A binder for this site on a bacterial DUF3291 domain-containing protein has to cover aliphatic and aromatic side chains while accommodating the lysines, arginines and glutamate around them. The design varied here is a helical minibinder of 91 residues. All structures and binding effects are model predictions, and experiments might show otherwise.

Target sequence: MKYHLAQINIAHGKAGMDSALMQGFVDRLDEINALADGSPGFVWRLRGDDGSDATTIQAFDDPLLLVNMSVWEDLASLKQYVYKSVHVELIRDREAWFNKMIEAHQALWWVPEGHIPSVAEGKEKLEQLQQNGPGSVAFSFAKPAPYPLK

Starting binder sequence: ESIFERISKMEPEELLKLAEKALEIAESGKRSINEDEEFKAIVNAIIMENYWRLEEEYPEFDEDELGKSKELSELFRYIVEEFKKYVKALQ

Backbone model:
């Protein structure tokens, strides 16, 4: 059985996505997503109804709480994408757009090849990480779980 | 294989050695860090590795410490020293 790596992250915006404050973040999304789409080992990313990005998805009661998800062939494939300057600059600048979060807001987990996770699945994995810490069910970049089996 | 692909496969100790070597070259002034794709890739990798470790262990971490400096060499020295603390903690 081959496995791929799934990822979820959440972020708490300071304002609605159509506000002037969030425009700098919105302006970067097309480039960031296009970079992901063209990266080695990219498999899938969560998209809203218009098919472009995930910012319109209401996964939580709080309308400012954004969700994003993606699937990659392995951890190295995801890492090489996030190391690219466009992505790093977004992370370094995130304080302009997003509030700090206390609990874990990013989780990774292994999925069978061809499996596309739902938002509900991703939220459950994030909750598992928050409750139990990194392990075989859900983990972090800092403490990755090994590939399930050969 | 691109520089990003090579770096993404490195163990933390390997990445630290590469970063320390790159820092020595950068501080010598013989090459431009801002325009060197290899040095930029190393700096970015260390930023993300530090971000992941610090955010996980210190959720209220103040990102100002990860470098809002306009001088890349100062930023680079700072993030290499932070990453070194992490690698030492792995044992």
């Amino acid at each position: 059985m081959k496995y791929h790596l799934a990822q979820i992250n959440i972020a708490h915006g300071k304002a609605g996505m159509d506000s002037a404050l969030m425009q700098g973040f919105v302006d970067r999304l097309d480039e960031i997503n296009a970079l992901a789409d063209g990266s080695p080992g990219f498999v899938w990313r969560l998209r809203g109804d218009d098919g472009s990005d995930a910012t319109t998805i209401q996964a939580f009661d709080d309308p400012l709480l954004l969700v994003n998800m993606s699937v990659w062939e392995d951890l190295a494939s995801l890492k090489q994408y996030v190391y690219k300057s466009v992505h790093v600059e977004l992370i370094r600048d995130r304080e302009a757009w997003f509030n700090k979060m206390i609990e874990a807001h990013q989780a990774l987990w292994w999925v069978p090849e061809g499996h596309i996770p739902s938002v509900a699945e991703g939220k459950e994995k994030l909750e598992q990480l928050q409750q139990n810490g990194p392990g075989s069910v859900a983990f972090s970049f800092a403490k990755p779980a090994p590939y399930p089996l050969k | 294989e691109s520089i990003f692909e090579r770096i993404s496969k490195m163990e933390p100790e390997e990445l630290l050695k590469l970063a320390e070597k790159a820092l020595e070259i950068a501080e010598s002034g013989k090459r431009s860090i801002n325009e060197d794709e290899e040095f930029k890739a190393i700096v970015n990798a260390i930023i993300m590795e530090n971000y992941w470790r610090l955010e996980e262990e210190y959720p209220e971490f103040d990102e100002d410490e990860l470098g809002k400096s306009k001088e890349l060499s100062e930023l680079f020295r700072y993030i290499v020293e932070e990453f070194k603390k992490y690698v030492k903690a792995l044992q």

Each candidate carries one or more swaps in the binder and is compared with the template, the best design up to that point.

In simulations of the complex, the Arg53→Met candidate is predicted to bind far less favorably than the template. Arg53, in the binder's third helix, rests against target Ala142, whereas the methionine variant cannot be placed reliably on the target. Methionine keeps a long side chain but removes the charge, which may matter, although this modest contact does not explain so large a loss.

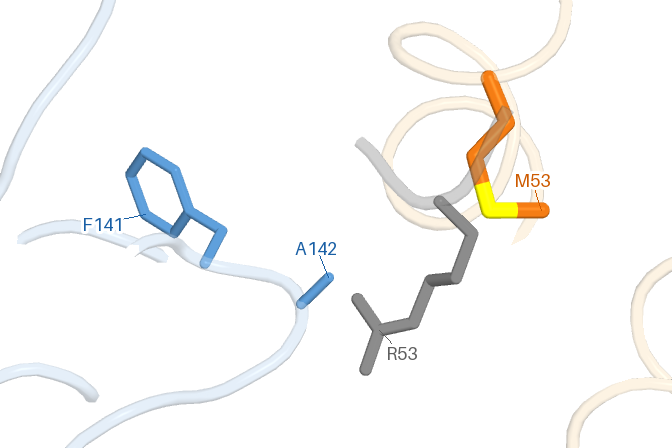
Arg53→Met laid onto the template's pose near target Phe141 and Ala142, with the old side chain gray, the new one orange and target residues blue. Dashes in these pictures mark polar contacts in a single prediction; some don't hold up in repeat predictions, and the text doesn't count them.

Lys9→Leu/Tyr51→Phe/Glu55→His gives a large predicted loss of affinity. In the template's third helix, Tyr51 lies against target Ile91 and Arg94, and Glu55 grazes target Arg94 and His105. Lys9, in the first helix, just reaches target Ala76. The candidate has no dependable binding mode, and the missing hydroxyl cannot be separated from the two charge changes.

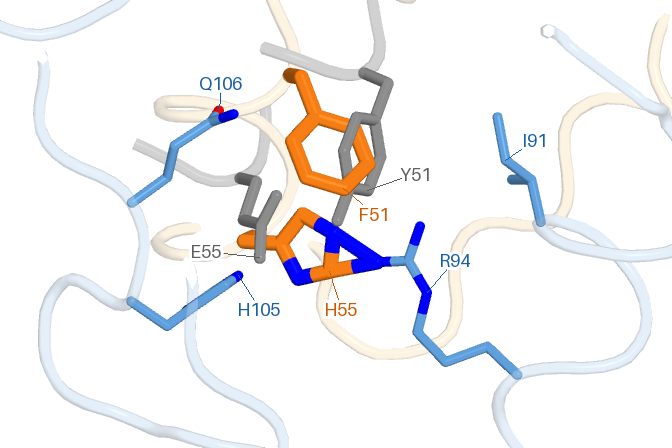
Glu55→His and Tyr51→Phe with target Ile91, Arg94, His105 and Gln106.

Computed against the template, Arg53→His/Glu60→Asn/Lys68→Arg is strongly negative for binding. Before the swaps, loop residue Glu60 brushes target Lys100, and Lys68 in the fourth helix forms a salt bridge with target Glu95. Afterwards the binder's placement is uncertain. Arginine could in principle preserve that bridge, so suspicion falls tentatively on the removal of Arg53.

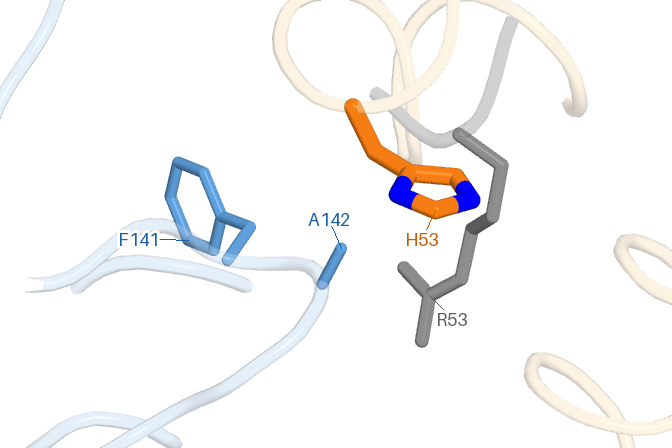
Arg53→His beside target Phe141 and Ala142.

According to the structural model, Met48→Asp sharply decreases binding. Met48 projects from the third helix into a patch formed by target Val82, Tyr83, Val88 and Ile91. Aspartate yields no convincing complex, probably because a short, charged side chain fills this nonpolar space poorly and is costly to strip of water.

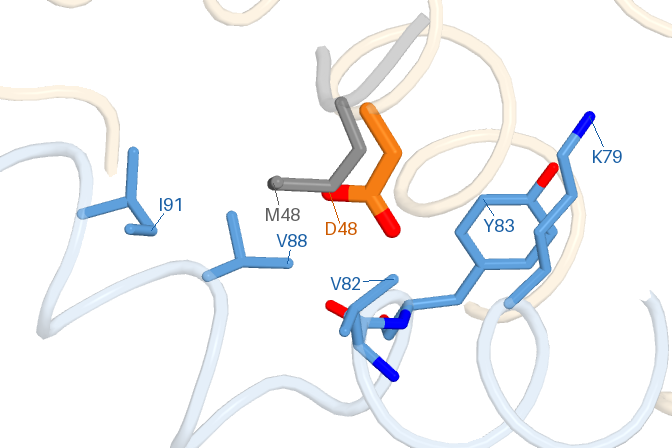
Met48→Asp laid onto the template's pose among target Lys79, Val82, Tyr83, Val88 and Ile91.

In simulations, Arg53→Glu/Glu60→Gly/Phe61→Ile is predicted to bind much less favorably than the template. The swaps reverse the charge next to target Ala142 and alter the binder loop where the Phe61 backbone hydrogen-bonds to target Lys100. No reliable arrangement emerges. The loss fits the earlier results at position 53, though glycine may also loosen the loop.

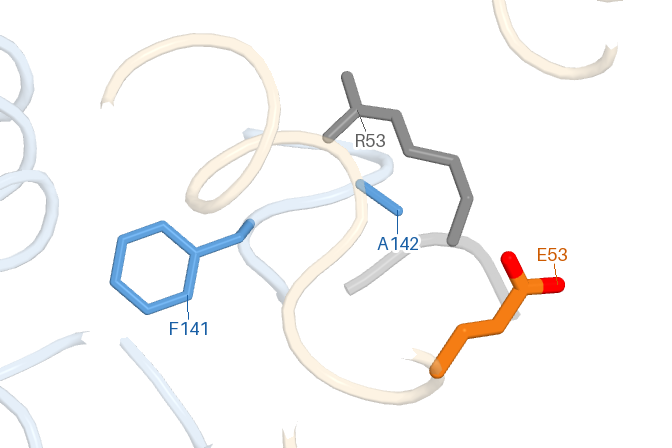
Arg53→Glu superimposed on the template's pose, with target Phe141 and Ala142.

Asn44→His/Met48→Tyr/Glu60→Tyr brings a steep drop in predicted affinity. Asn44, in the third helix, hydrogen-bonds to target Ser85 and the backbone of target Tyr83, one turn from Met48. Rings at both positions may crowd this stretch, but the candidate's geometry is too uncertain to confirm that or to assess the loop swap.

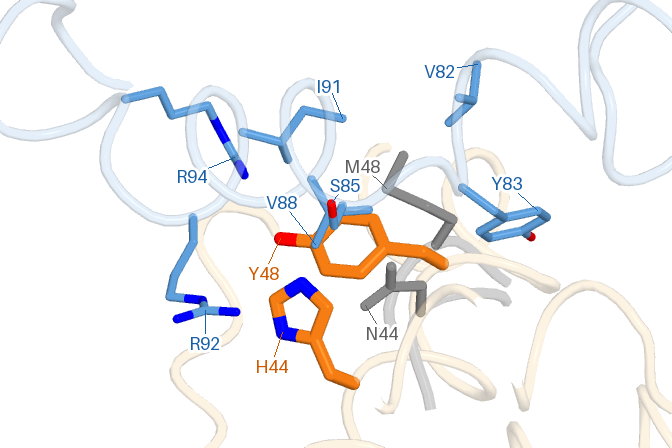
Met48→Tyr and Asn44→His with target Val82, Tyr83, Ser85, Val88, Ile91, Arg92 and Arg94.

The computed outcome of Glu55→Asp is positive for binding. Glutamate only skims target Arg94 and His105, and the shorter aspartate makes no persistent target contact in this complex. Elsewhere, binder Asp64 gains a salt bridge with target Lys100, and binder Ser69 a backbone hydrogen bond to target Arg92. The benefit may therefore be indirect, arising from a small shift in how the binder sits. This candidate becomes the template.

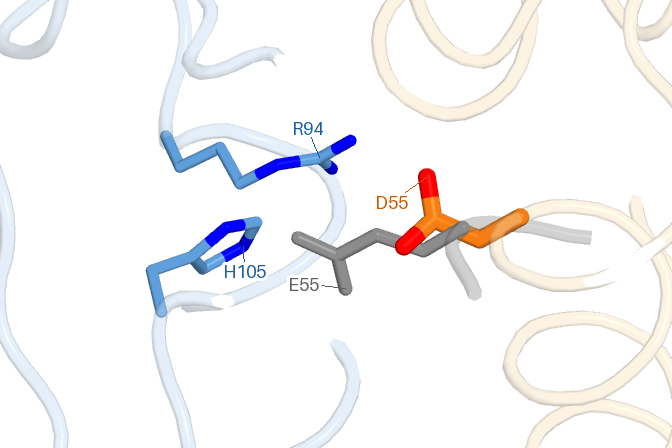
Glu55→Asp near target Arg94 and His105.

The structural model indicates that Trp52→Met/Arg53→Phe/Glu63→Pro greatly decreases binding. In the template, Trp52 of the third helix spans target Lys79, Val82, Tyr83 and Phe141, Arg53 lightly touches target Ala142, and Glu63 of the fourth helix pairs with target Arg94. The candidate finds no well-defined position. It gives up a broad ring and a salt bridge, but the loss of Arg53 could be sufficient.

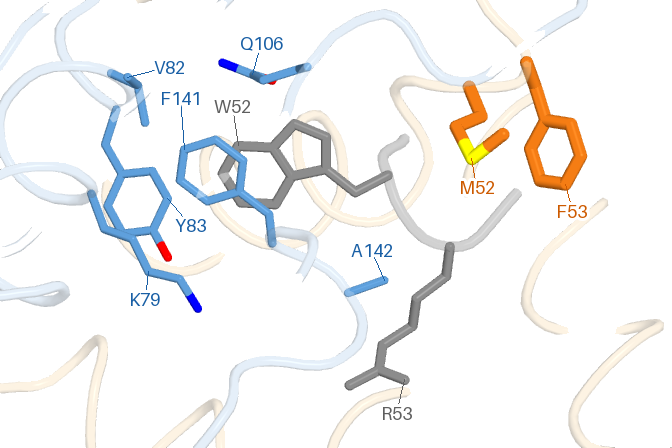
Trp52→Met and Arg53→Phe laid onto the template's pose, with target Lys79, Val82, Tyr83, Gln106, Phe141 and Ala142.

Simulated with the target, Asn44→Glu/Ala45→Tyr/Met48→Leu is expected to bind far less favorably than the template. All three original residues contact target Tyr83, and their replacements leave no trustworthy interface to inspect. An added charge, a ring in place of a methyl group and a branched chain in place of flexible methionine could each disturb this close fit.

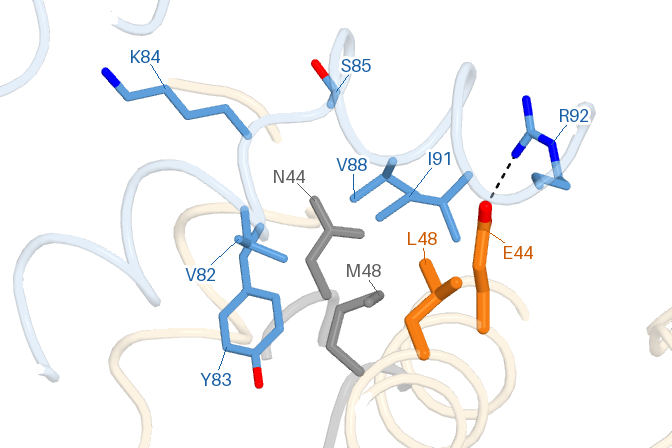
Met48→Leu and Asn44→Glu with target Val82, Tyr83, Lys84, Ser85, Val88, Ile91 and Arg92.

Trp52→Phe/Leu66→Phe/Ser69→Tyr gives a large predicted gain in affinity. Phe52 keeps target Val82 and Phe141 but releases target Lys79 and Tyr83, which gain a hydrogen bond from binder Ser8 and packing from binder Glu49, respectively. Leu66 in the fourth helix and Ser69 in the following loop had made backbone hydrogen bonds to target Arg92; now Phe66 leans on that arginine and Tyr69 grazes it. Binder Asn44 loses its hold on target Tyr83. The smaller ring at position 52 may let its neighbors settle closer, but no swap is isolated, and all three pass into the template.

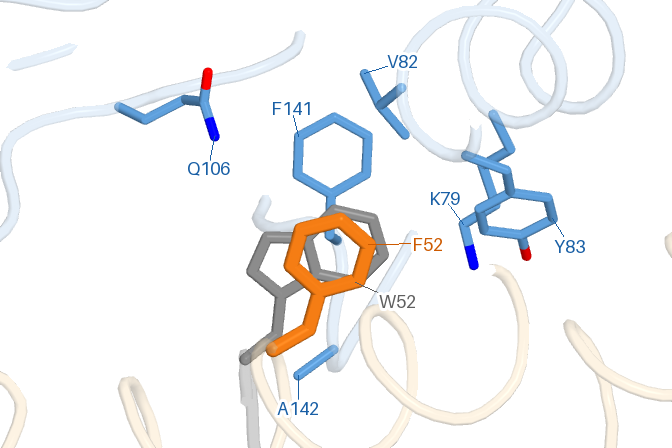
Trp52→Phe among target Lys79, Val82, Tyr83, Gln106, Phe141 and Ala142.

Computed against this template, Phe52→Met is essentially flat for binding. Methionine meets target Val82 and Phe141 just as phenylalanine does, suggesting that nonpolar contact matters more here than aromaticity. Among the accompanying changes, binder Ile47 and Met48 pick up target Val88 and His87, respectively, while binder Lys70 lets go of target Arg92. The template keeps Phe52.

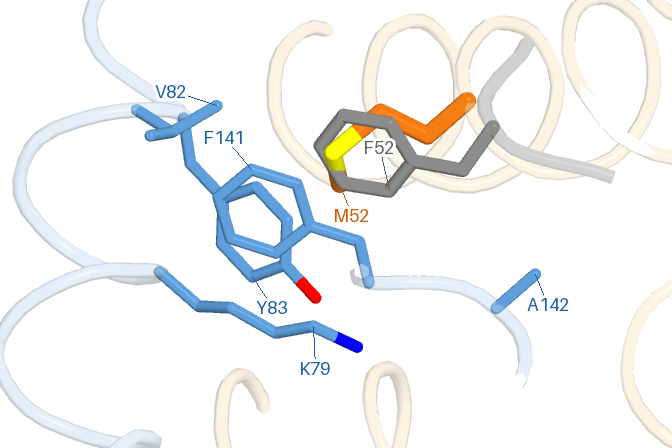
Phe52→Met with target Lys79, Val82, Tyr83, Phe141 and Ala142.

According to the model, Arg53→Lys/Phe66→Leu/Tyr69→Ser severely decreases binding. The candidate restores the two starting residues near target Arg92 and puts lysine where arginine had glancing contact with target Ala142. It cannot be positioned with confidence. Positive charge alone may be insufficient at position 53, although the reversions could also be responsible.

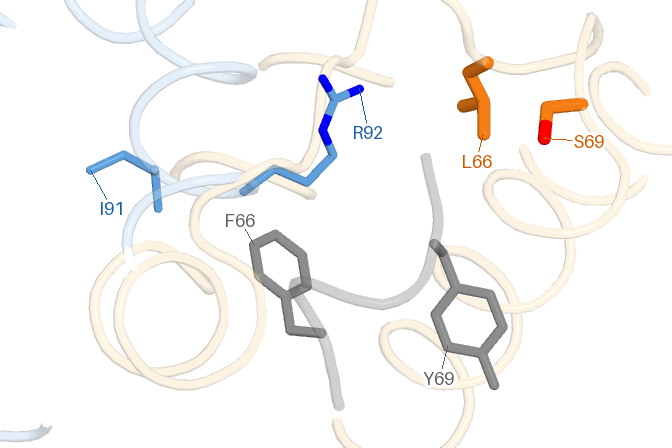
Phe66→Leu and Tyr69→Ser laid onto the template's pose beside target Ile91 and Arg92.

In simulations, Phe52→Ile/Glu63→Pro/Phe66→Leu is predicted to bind more favorably than the template. Ile52 retains target Phe141 but not Val82, and Leu66 meets target Ile91 where Phe66 met target Arg92. Pro63 surrenders the salt bridge and backbone hydrogen bond to target Arg94, keeping only faint contact with it and with target Ile91. Meanwhile, binder Asn44, Ile47 and Met48 gain packing against target Ser85, Val88 and His87, respectively. Better seating of the third helix may outweigh the lost polar bonds, though the same gains accompanied Phe52→Met without benefit. All three swaps are carried forward.

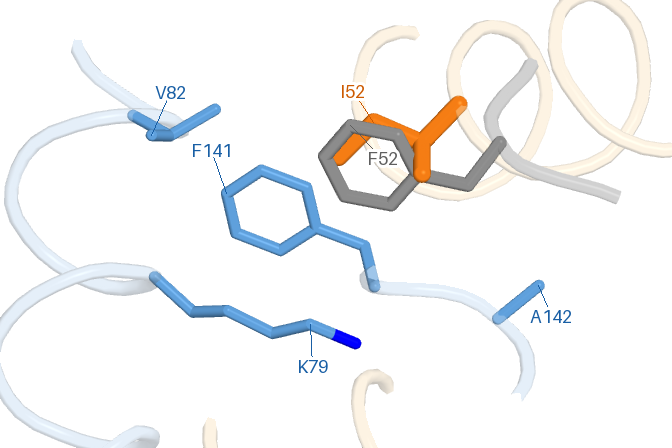
Phe52→Ile with target Lys79, Val82, Phe141 and Ala142.

Met48→Tyr/Glu56→Asp/Asp62→Asn produces a large loss of predicted affinity. Tyr48 keeps target Val82, Tyr83 and Ile91 but misses His87 and Val88. Glu56, in the third helix, had hydrogen-bonded to the backbone of target Phe141 and Ala142, whereas the shorter Asp56 bonds to target Ser140 instead. In the binder's loop, neutral Asn62 forfeits a salt bridge with target Lys100. Each change plausibly contributes, and new contacts with target Arg92 do not appear to compensate.

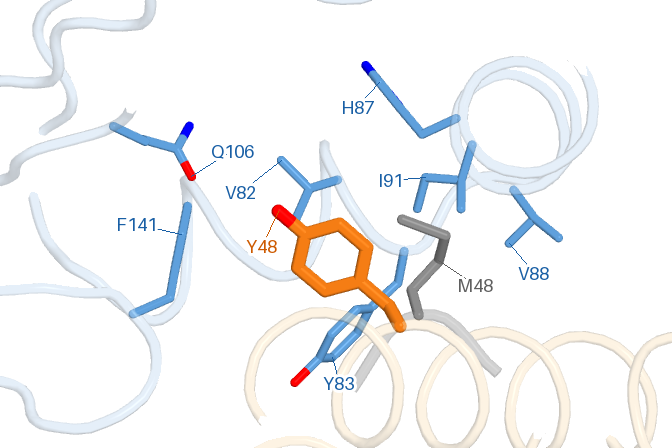
Met48→Tyr among target Val82, Tyr83, His87, Val88, Ile91, Gln106 and Phe141.

The computed outcome of Ala45→Ile/Asp55→Glu/Glu57→Asp is strongly negative for binding. These third-helix positions keep their packing with target Tyr83, hydrogen bond to target His105 and salt bridge with target Lys143, respectively. However, Asp57 no longer rests on target Ala142, and binder Met48 loses target Val82. Bulkier isoleucine may displace the helix, and Glu55 undoes an earlier favorable swap, but the contacts only partly explain the size of the loss.

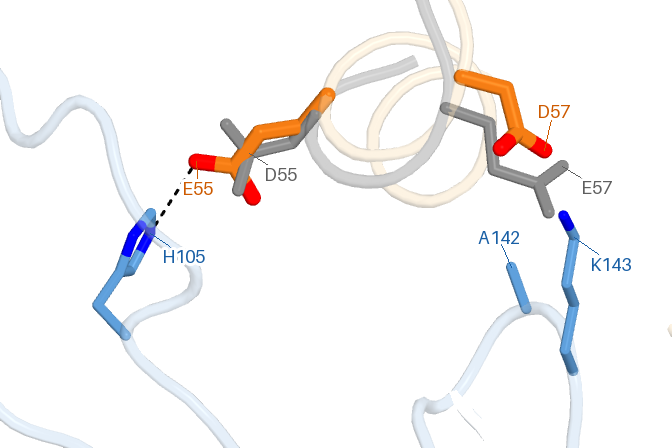
Glu57→Asp and Asp55→Glu with target His105, Ala142 and Lys143.

The best design overall is the template established by Phe52→Ile/Glu63→Pro/Phe66→Leu. It differs from the start by Trp52→Ile/Glu55→Asp/Glu63→Pro/Ser69→Tyr, has a confidently modelled interface and is predicted to bind far better.

Final binder sequence: ESIFERISKMEPEELLKLAEKALEIAESGKRSINEDEEFKAIVNAIIMENYIRLDEEYPEFDPDELGKYKELSELFRYIVEEFKKYVKALQ

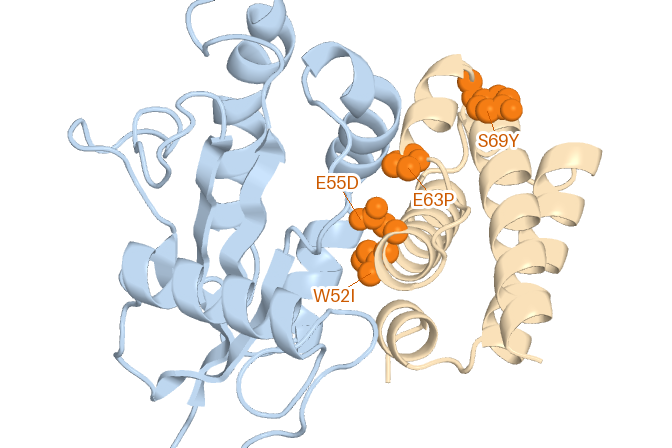
The whole final complex, with the target pale blue, the binder pale orange and side chains that differ from the start as orange spheres.

The predictions favor a binder whose third helix covers the target's nonpolar patch. Flexible Met48 sits among target Val82, Tyr83, His87, Val88 and Ile91, flanked by binder Asn44, a small Ala45, Ile47 and Tyr51. Position 52 suits a medium-sized hydrophobic residue facing target Phe141, with phenylalanine, methionine and isoleucine all accommodated.

Around this core, the favored contacts come largely from acidic side chains. Binder Glu49, Glu57, Asp62 and Asp64 pair with target Lys79, Lys143, Lys100 and Arg94, respectively. Length appears to matter too, with aspartate preferred at binder position 55 and glutamate reaching the target backbone from position 56.

The predictions argue most directly against aspartate at position 48 and methionine at position 53. Every other replacement of Met48 or Arg53 also fares poorly, as do larger residues at positions 44 and 45, although those results come from combined swaps and are less certain guides.